The target was a bacterial VRR-NUC domain-containing protein.

Target sequence: MKFVVQETVFTYPQSLLDAWKNGDKNWIPNELFVPQEVHNQPHYHFGEYYALSKYLELGWSGTAYYPLGEWEVTNPKYNEGRELVAKYVDSTRLDIFRAIRSNKAGGEPDLLLYKEDGSLLFVEVKKQSDRLSQAQIICLAQIKSILNCEVAVAYLAEENQSYVAKTHELELVELPSSWLERN

Starting binder: MSAFEQSELGRALRAAAPGLTEEEMRSLGDRIVAHAEARGEPLTEEERALVDFFYFPGPSPYERRILN

Modelled complex:
């Protein structure tokens, strides 16, 4: 199976990233949940919150904290995301997705976005020279083909960076049937 | 091929089937039947195709590749 994942490019000022690393997170919209550990991690999470803030400006709601794989997550920060997944994703398809991925899968997208009309979008956030990993490509393919949900990449470019949005052509290769080898 | 076998879901399941045990396959079939029973409605066309895929009582997916 072949499918396309589009990039959306958002630009950010380096001064905002520098402020983040120094603990200034006041620019985050009040609508977004910020767990305590984000305040203690100066080198992580900027991309997720910046991309979320940009999607809010475009009319989306969303979260960085949602359980898609099969695990019992007791941390309350996942409660809303769990309810969103249960509300918008078909339960039979979710069961299949989780069974196929149950043991060691990584690569789940950074963001779950939704609109009141029931639109749902899974987004992987990238910056600098980041590339989609093998695990991320497989997960995006499975979200599209098994969950029947939309996927995208959000690329964060520093405002002075020259960057052109990519079109990711991805392929989930089926194993060939071997019964032809006997005939 | 059936419409299901050519669908994105059917193709994804065929790619993943070698990694599933017979017990896991049956468990997925059981969950689909249980969901339909909870609704009080018959299986949909997609649910029927999934049940047929997961409950197939024949040889493992590996053994089926050598059938005549």
């Amino acid at each position: 199976m072949k499918f396309v994942v589009q990039e959306t490019v958002f630009t950010y000022p380096q001064s905002l990233l520098d402020a983040w690393k120094n603990g200034d997170k006041n620019w985050i919209p009040n609508e977004l949940f910020v767990p305590q550990e984000v305040h203690n991690q100066p080198h992580y999470h900027f991309g997720e919150y910046y991309a979320l803030s940009k999607y809010l400006e475009l009319g989306w709601s969303g979260t960085a904290y949602y359980p898609l794989g099969e695990w019992e997550v007791t941390n309350p920060k996942y409660n809303e995301g769990r309810e969103l997944v249960a509300k918008y994703v078909d339960s039979t398809r979710l069961d299949i997705f989780r069974a196929i991925r149950s043991n060691k899968a990584g690569g789940e997208p950074d963001l779950l976005l939704y609109k009141e009309d029931g639109s749902l979008l899974f987004v992987e956030v990238k910056k600098q020279s980041d590339r989609l990993s093998q695990a991320q490509i497989i997960c995006l393919a499975q979200i599209k083909s098994i969950l029947n949900c939309e996927v995208a990449v959000a690329y964060l470019a520093e405002e002075n960076q020259s960057y052109v949005a990519k079109t990711h052509e991805l392929e989930l290769v089926e194993l060939p049937s071997s019964w032809l080898e006997r005939n | 091929m059936s419409a299901f076998e050519q669908s994105e879901l059917g193709r994804a399941l065929r790619a993943a089937a070698p990694g599933l045990t017979e017990e896991e396959m049956r468990s997925l079939g059981d969950r689909i039947v249980a969901h339909a029973e909870a609704r009080g409605e018959p299986l949909t066309e997609e649910e029927r195709a999934l049940v047929d895929f997961f409950y197939f009582p024949g040889p493992s997916p590996y053994e089926r590749r050598i059938l005549n």

All structures and binding outcomes here were predicted by computation, not measured.

The first mutant, E8F, was predicted to leave affinity essentially unchanged. In binder helix 1, E8 had rested against target S145; the phenylalanine kept that contact and also reached target M1 and F3. The added contacts brought no evident benefit, and the starting design remained the baseline.

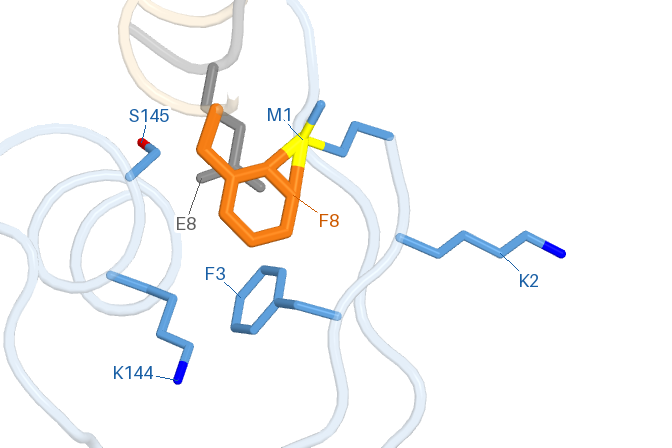
E8F, with the old side chain in gray, the new one in orange, and target residues including M1, F3 and S145 in blue. These views use one predicted model apiece and draw its polar contacts as dashes; some don't hold up in repeat predictions, and the text doesn't count them.

Together, A12Q, P18F and L28N were expected to reduce affinity. Binder A12 had touched target I146, P18 had no regular partner, and L28 in helix 2 had lain across target D95, I96 and A99. The mutant could not be placed reliably. Putting a polar amide on that partly hydrophobic patch was a plausible cost, though no swap was isolated.

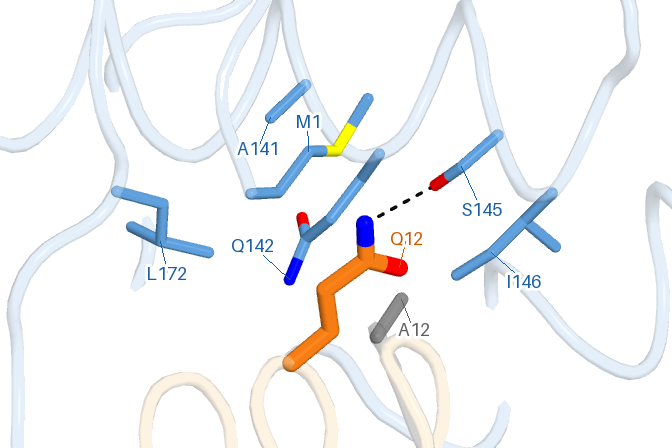
A12Q beside target Q142, S145 and I146.

Pairing L9A with A12R was predicted to destabilize the complex. Both original helix 1 residues had leaned on target I146, and no dependable binding geometry emerged for their replacements. Trimming the leucine while adding a long, charged neighbor may have spoiled the nonpolar cover over that isoleucine.

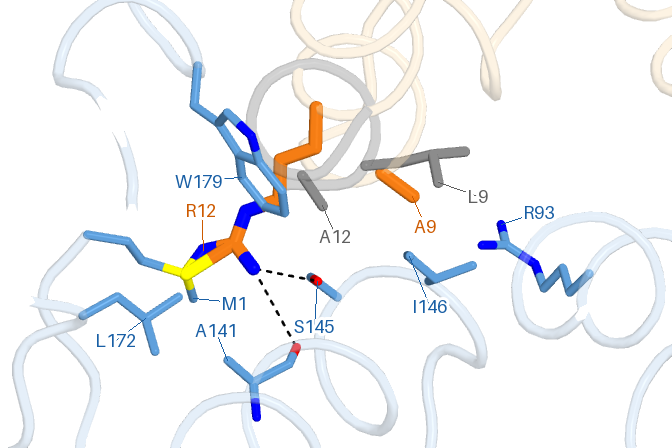
L9A and A12R near target R93, S145 and I146.

Reduced affinity was expected for E46P, in binder helix 3. The glutamate had formed a salt bridge with target R93. The mutant's placement was uncertain, but proline has neither a negative charge nor a backbone NH, so it could have both removed the pairing and disturbed the helix.

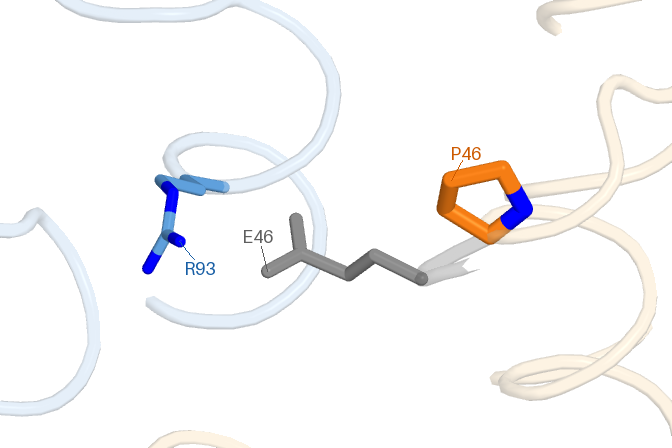
E46P and target R93.

The double swap R11K and E24Q was predicted to stabilize the complex. Neither original residue had a consistent target contact. Afterward, K11 in helix 1 still had none, Q24 in helix 2 only grazed target A99, and the binder sat differently. These contacts did not explain the gain. Both swaps entered the baseline.

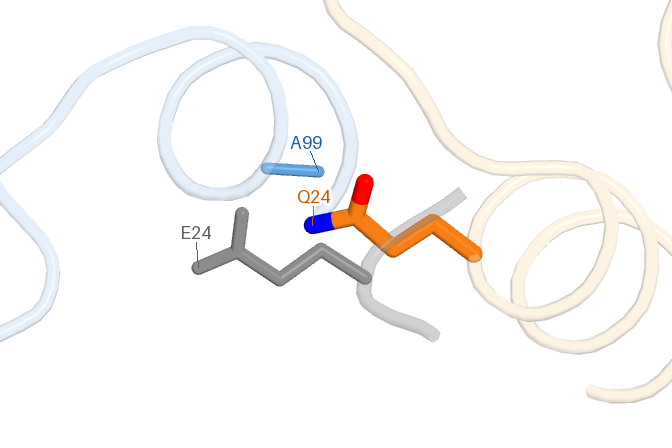
E24Q next to target A99.

H35R was expected to enhance affinity greatly. In the starting design, this helix 2 histidine had hydrogen-bonded to target D95, but in the current baseline it lacked a lasting partner. Arginine lay against target S91, hydrogen-bonded to T92 and formed a salt bridge with D95. The binder also moved, bringing its L9 onto target R93. Arginine's reach and positively charged, hydrogen-donating tip probably suited this polar, acidic patch. The swap was carried forward.

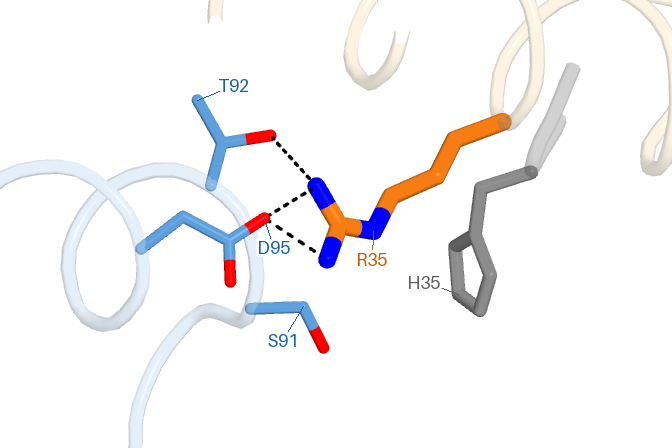
H35R with target S91, T92 and D95.

A mutant carrying E8Y and L50Y was predicted to destabilize the complex severely. Binder E8 had contacted target S145, and L50 in helix 3 had sat on target I96; neither tyrosine could be located with confidence. Since position 8 had tolerated phenylalanine, crowding at position 50 seemed the likelier cause, although the pair could not establish that.

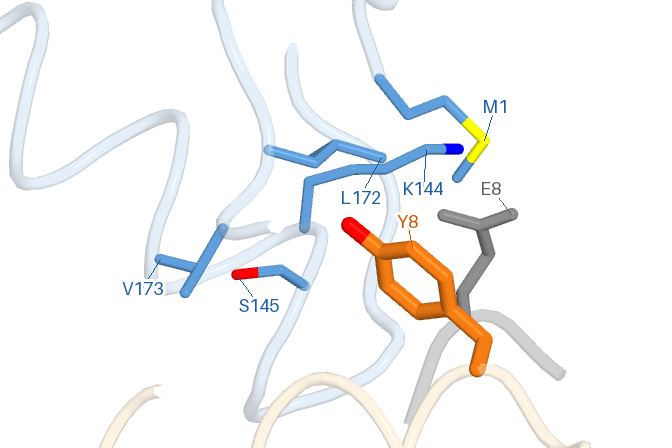
E8Y among target M1, K144 and S145.

With L9Y and A12Q, predicted affinity stayed about level. Binder Y9 retained the leucine's contacts with target R93 and I146 and added I96, while binder Q12 stayed on I146. As the binder resettled, its L13 lost touch with target I96, so one contact may simply have replaced another. Neither swap was kept.

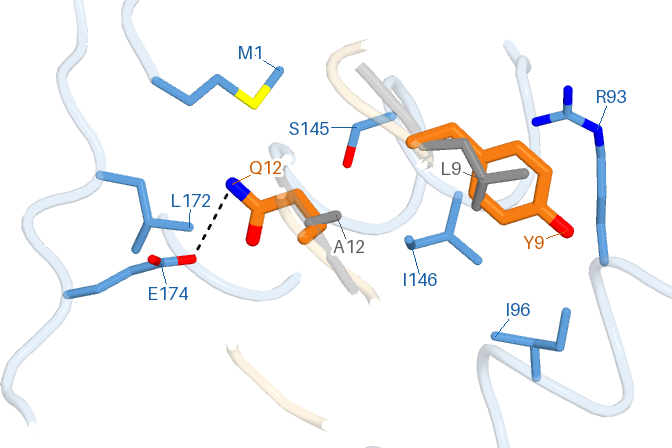
L9Y and A12Q alongside target R93, I96 and I146.

K11H combined with F54V was expected to reduce affinity sharply. Binder K11 had only brushed target E174, and histidine made a hydrogen bond to it. In helix 3, however, F54 had covered target I96, whereas valine merely skimmed target R182. Helix 1 rearranged, with A12 gaining target S145 and A15 gaining target M1 and E174, while binder E8, L9 and A16 left target S145, R93 and I100, respectively. Losing the large ring plausibly outweighed the new hydrogen bond.

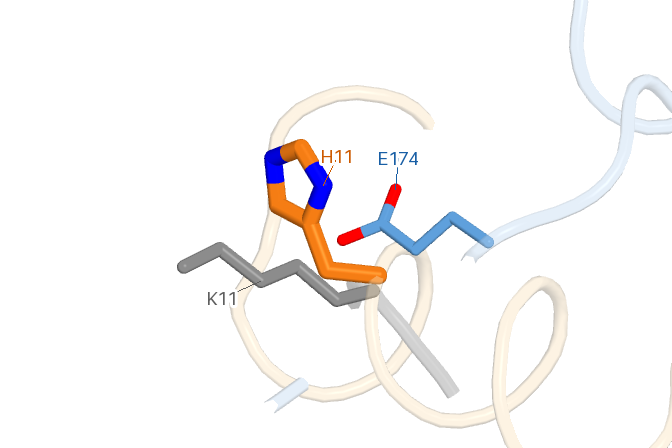
K11H and target E174.

Strong destabilization of the complex was predicted for K11N, R14F and R31Y together. Binder K11 had been marginal, but R14 had formed a salt bridge with target E174 and touched S177, and binder R31 had paired with target D95. The mutant had no trustworthy placement. Removing positive charges that faced acidic target residues offered a reasonable explanation, without singling out one swap.

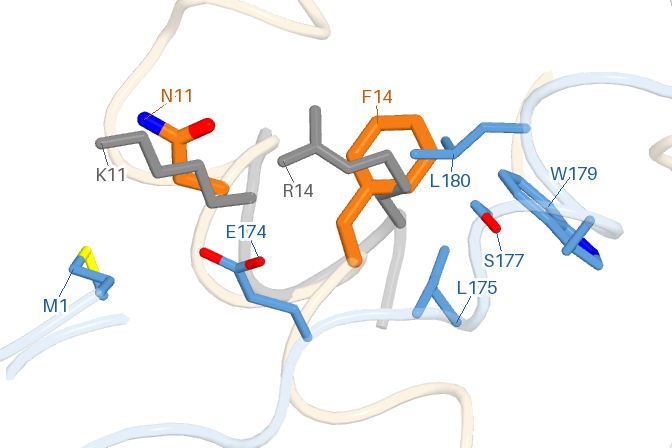
K11N and R14F near target E174, S177 and W179.

The L9W and R31L mutant was expected to reduce affinity by a wide margin. Binder L9 had nestled against target R93 and I146, and binder R31 had supplied a salt bridge to target D95. The new arrangement was unresolved. Leucine could not replace that charge pairing, and tryptophan may have been too bulky even where tyrosine had fitted.

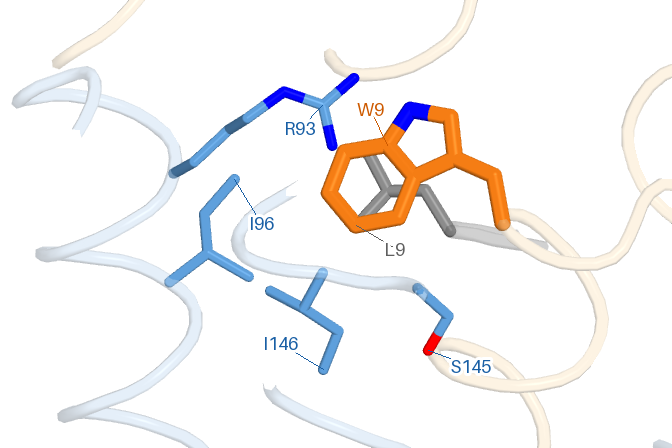
L9W amid target R93, I96, S145 and I146.

Introducing E8I, L13V and A16E into helix 1 was expected to enhance affinity. Binder I8 kept target S145 and added M1, while the shorter V13 scarcely reached target I96, which leucine had contacted. Binder E16 preserved the alanine's contact with target I100 and added a hydrogen bond to Q142. In the adjusted pose, binder A12 left target I146, but A15 met target L172, Y62 met target E174, and P61 made a backbone hydrogen bond with target L175. The benefit could have come from the new side chains or from this wider repositioning. All three swaps joined the baseline.

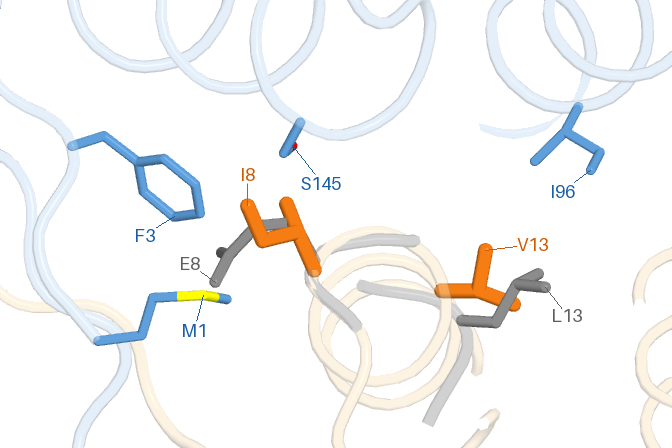
E8I and L13V with target M1, F3, I96 and S145.

L9H, E16Y and L28S were jointly predicted to destabilize the complex substantially. Binder H9 gave up target I146, hydrogen-bonded to R93 and the S145 backbone, and touched N148. Binder Y16 lost the hydrogen bond to target Q142 but spread over I100, Q142, I146, L172 and L175. At position 28, leucine's coverage of target D95, I96 and A99 shrank to a faint touch on A99. Binder R35 gained a hydrogen bond to target S91, but A15 left target L172, and binder P61 and E63 lost their backbone bonds to the target. The new contacts apparently could not offset the lost packing and backbone pairing.

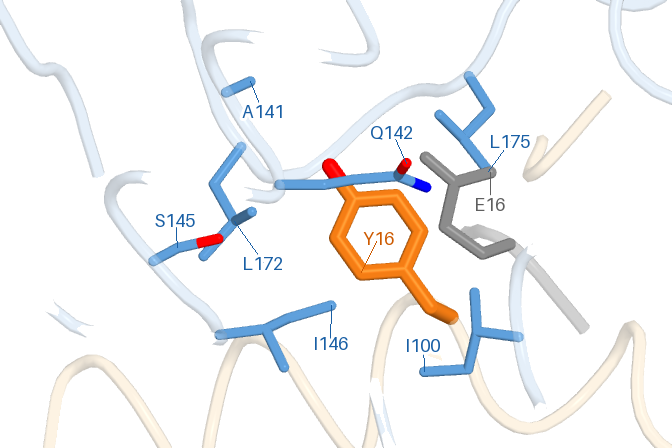
E16Y among target I100, Q142, I146, L172 and L175.

For L9Y with L50E, the prediction was reduced affinity. Tyrosine again added target I96 to the R93 and I146 contacts, whereas binder position 50 left I96 and only just reached target T92. Binder V13 settled onto target I96, but K11 and A15 lost target M1 and L172, and E46 lost its salt bridge to target R93. Because L9Y had been tolerated in another combination, the charge introduced at hydrophobic position 50 was the stronger suspect.

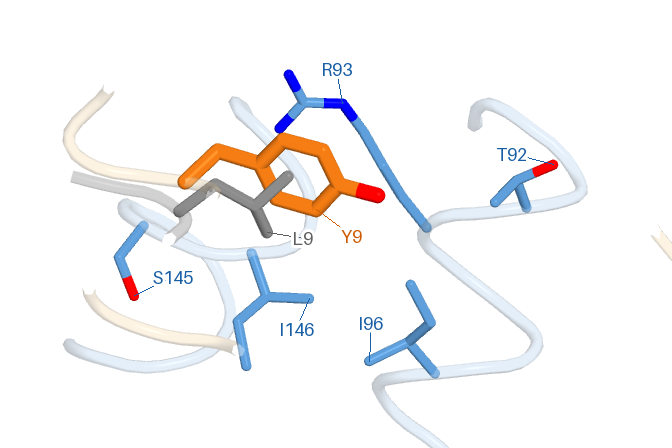
L9Y beside target T92, R93, I96 and I146.

The combination of E16V, R31G and I32G was expected to reduce affinity steeply. Binder E16 had engaged target I100 and Q142, while R31 and I32 had contacted target D95 and T92, respectively. No convincing pose was found. Valine could not supply the side-chain hydrogen bond, and adjacent glycines probably loosened helix 2 as well as stripping its contacts.

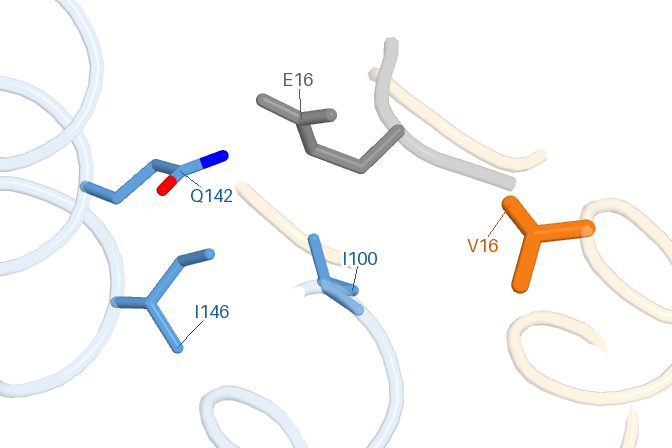
E16V, laid onto the baseline's pose, with target I100, Q142 and I146.

Swapping in I8D, R31E and Y62V was predicted to destabilize the complex greatly. Binder I8 had touched target M1 and S145, R31 had paired with target D95, and Y62, in the binder's strand, had rested on target L172 and E174. The mutant's position remained unclear. Repulsion between binder E31 and target D95, a charge beside target M1, and less packing from the strand could each have contributed.

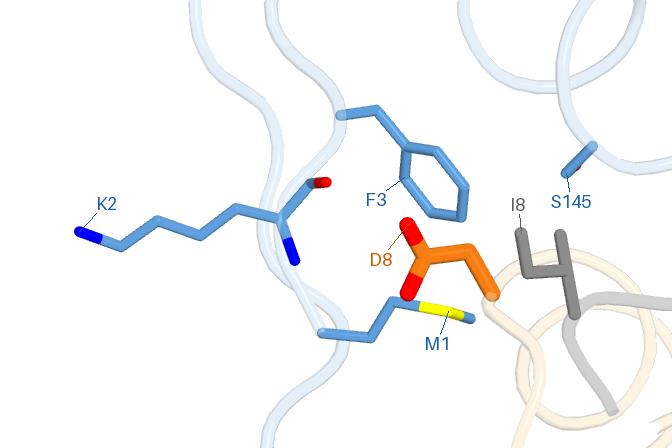
I8D, superimposed on the baseline's pose, with target M1, K2, F3 and S145.

The best design overall carried E8I, R11K, L13V, A16E, E24Q and H35R. Its interface was confidently modelled, and together these swaps were expected to enhance affinity greatly over the start.

Final binder: MSAFEQSILGKAVRAEAPGLTEEQMRSLGDRIVARAEARGEPLTEEERALVDFFYFPGPSPYERRILN

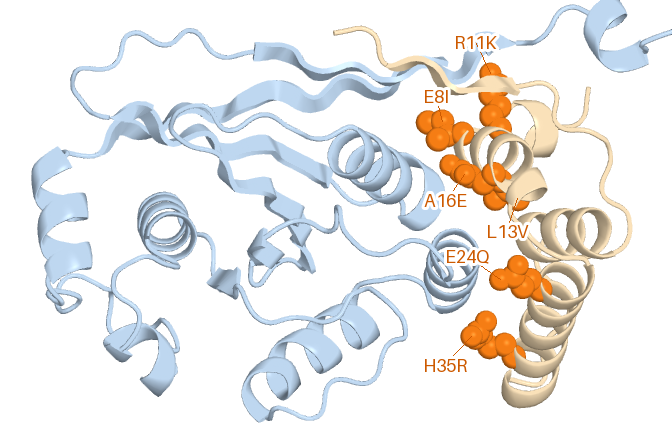
The whole final complex, with the target in pale blue, the binder in pale orange, and side chains that differ from the start as orange spheres.

The predictions favored a binder that covered target I96, A99, I100 and I146 with hydrophobic side chains, here L9, L20, L28, L50 and F54, with I32 on target T92. Around these, they favored complementary charges: arginines at binder positions 31 and 35 facing target D95, and glutamate at 46 facing target R93. Arginine at 35 was the only gain traced to a single swap. Binder I8 near target M1, E16 bonded to target Q142, and Q24, which ended up hydrogen-bonded to target S102, were supported only in combinations.

The preferred model also paired the backbone of binder P61, E63, R65 and L67 with target L175, V173, E171 and E169. Binder Y62 lay on target L172 and E174, and I66 on target Q134, I137 and L170, though this segment was little tested.

The changes to avoid, judged mostly from combined swaps, were loss of arginine at binder position 31, proline at 46, small polar residues at 28, charge or extra bulk at 50, and a smaller side chain at 54. Phenylalanine at 8 and tyrosine at 9 added contacts without an evident gain in predicted affinity. Overall, the predictions favored keeping the hydrophobic cover, salt bridges and backbone pairing intact together.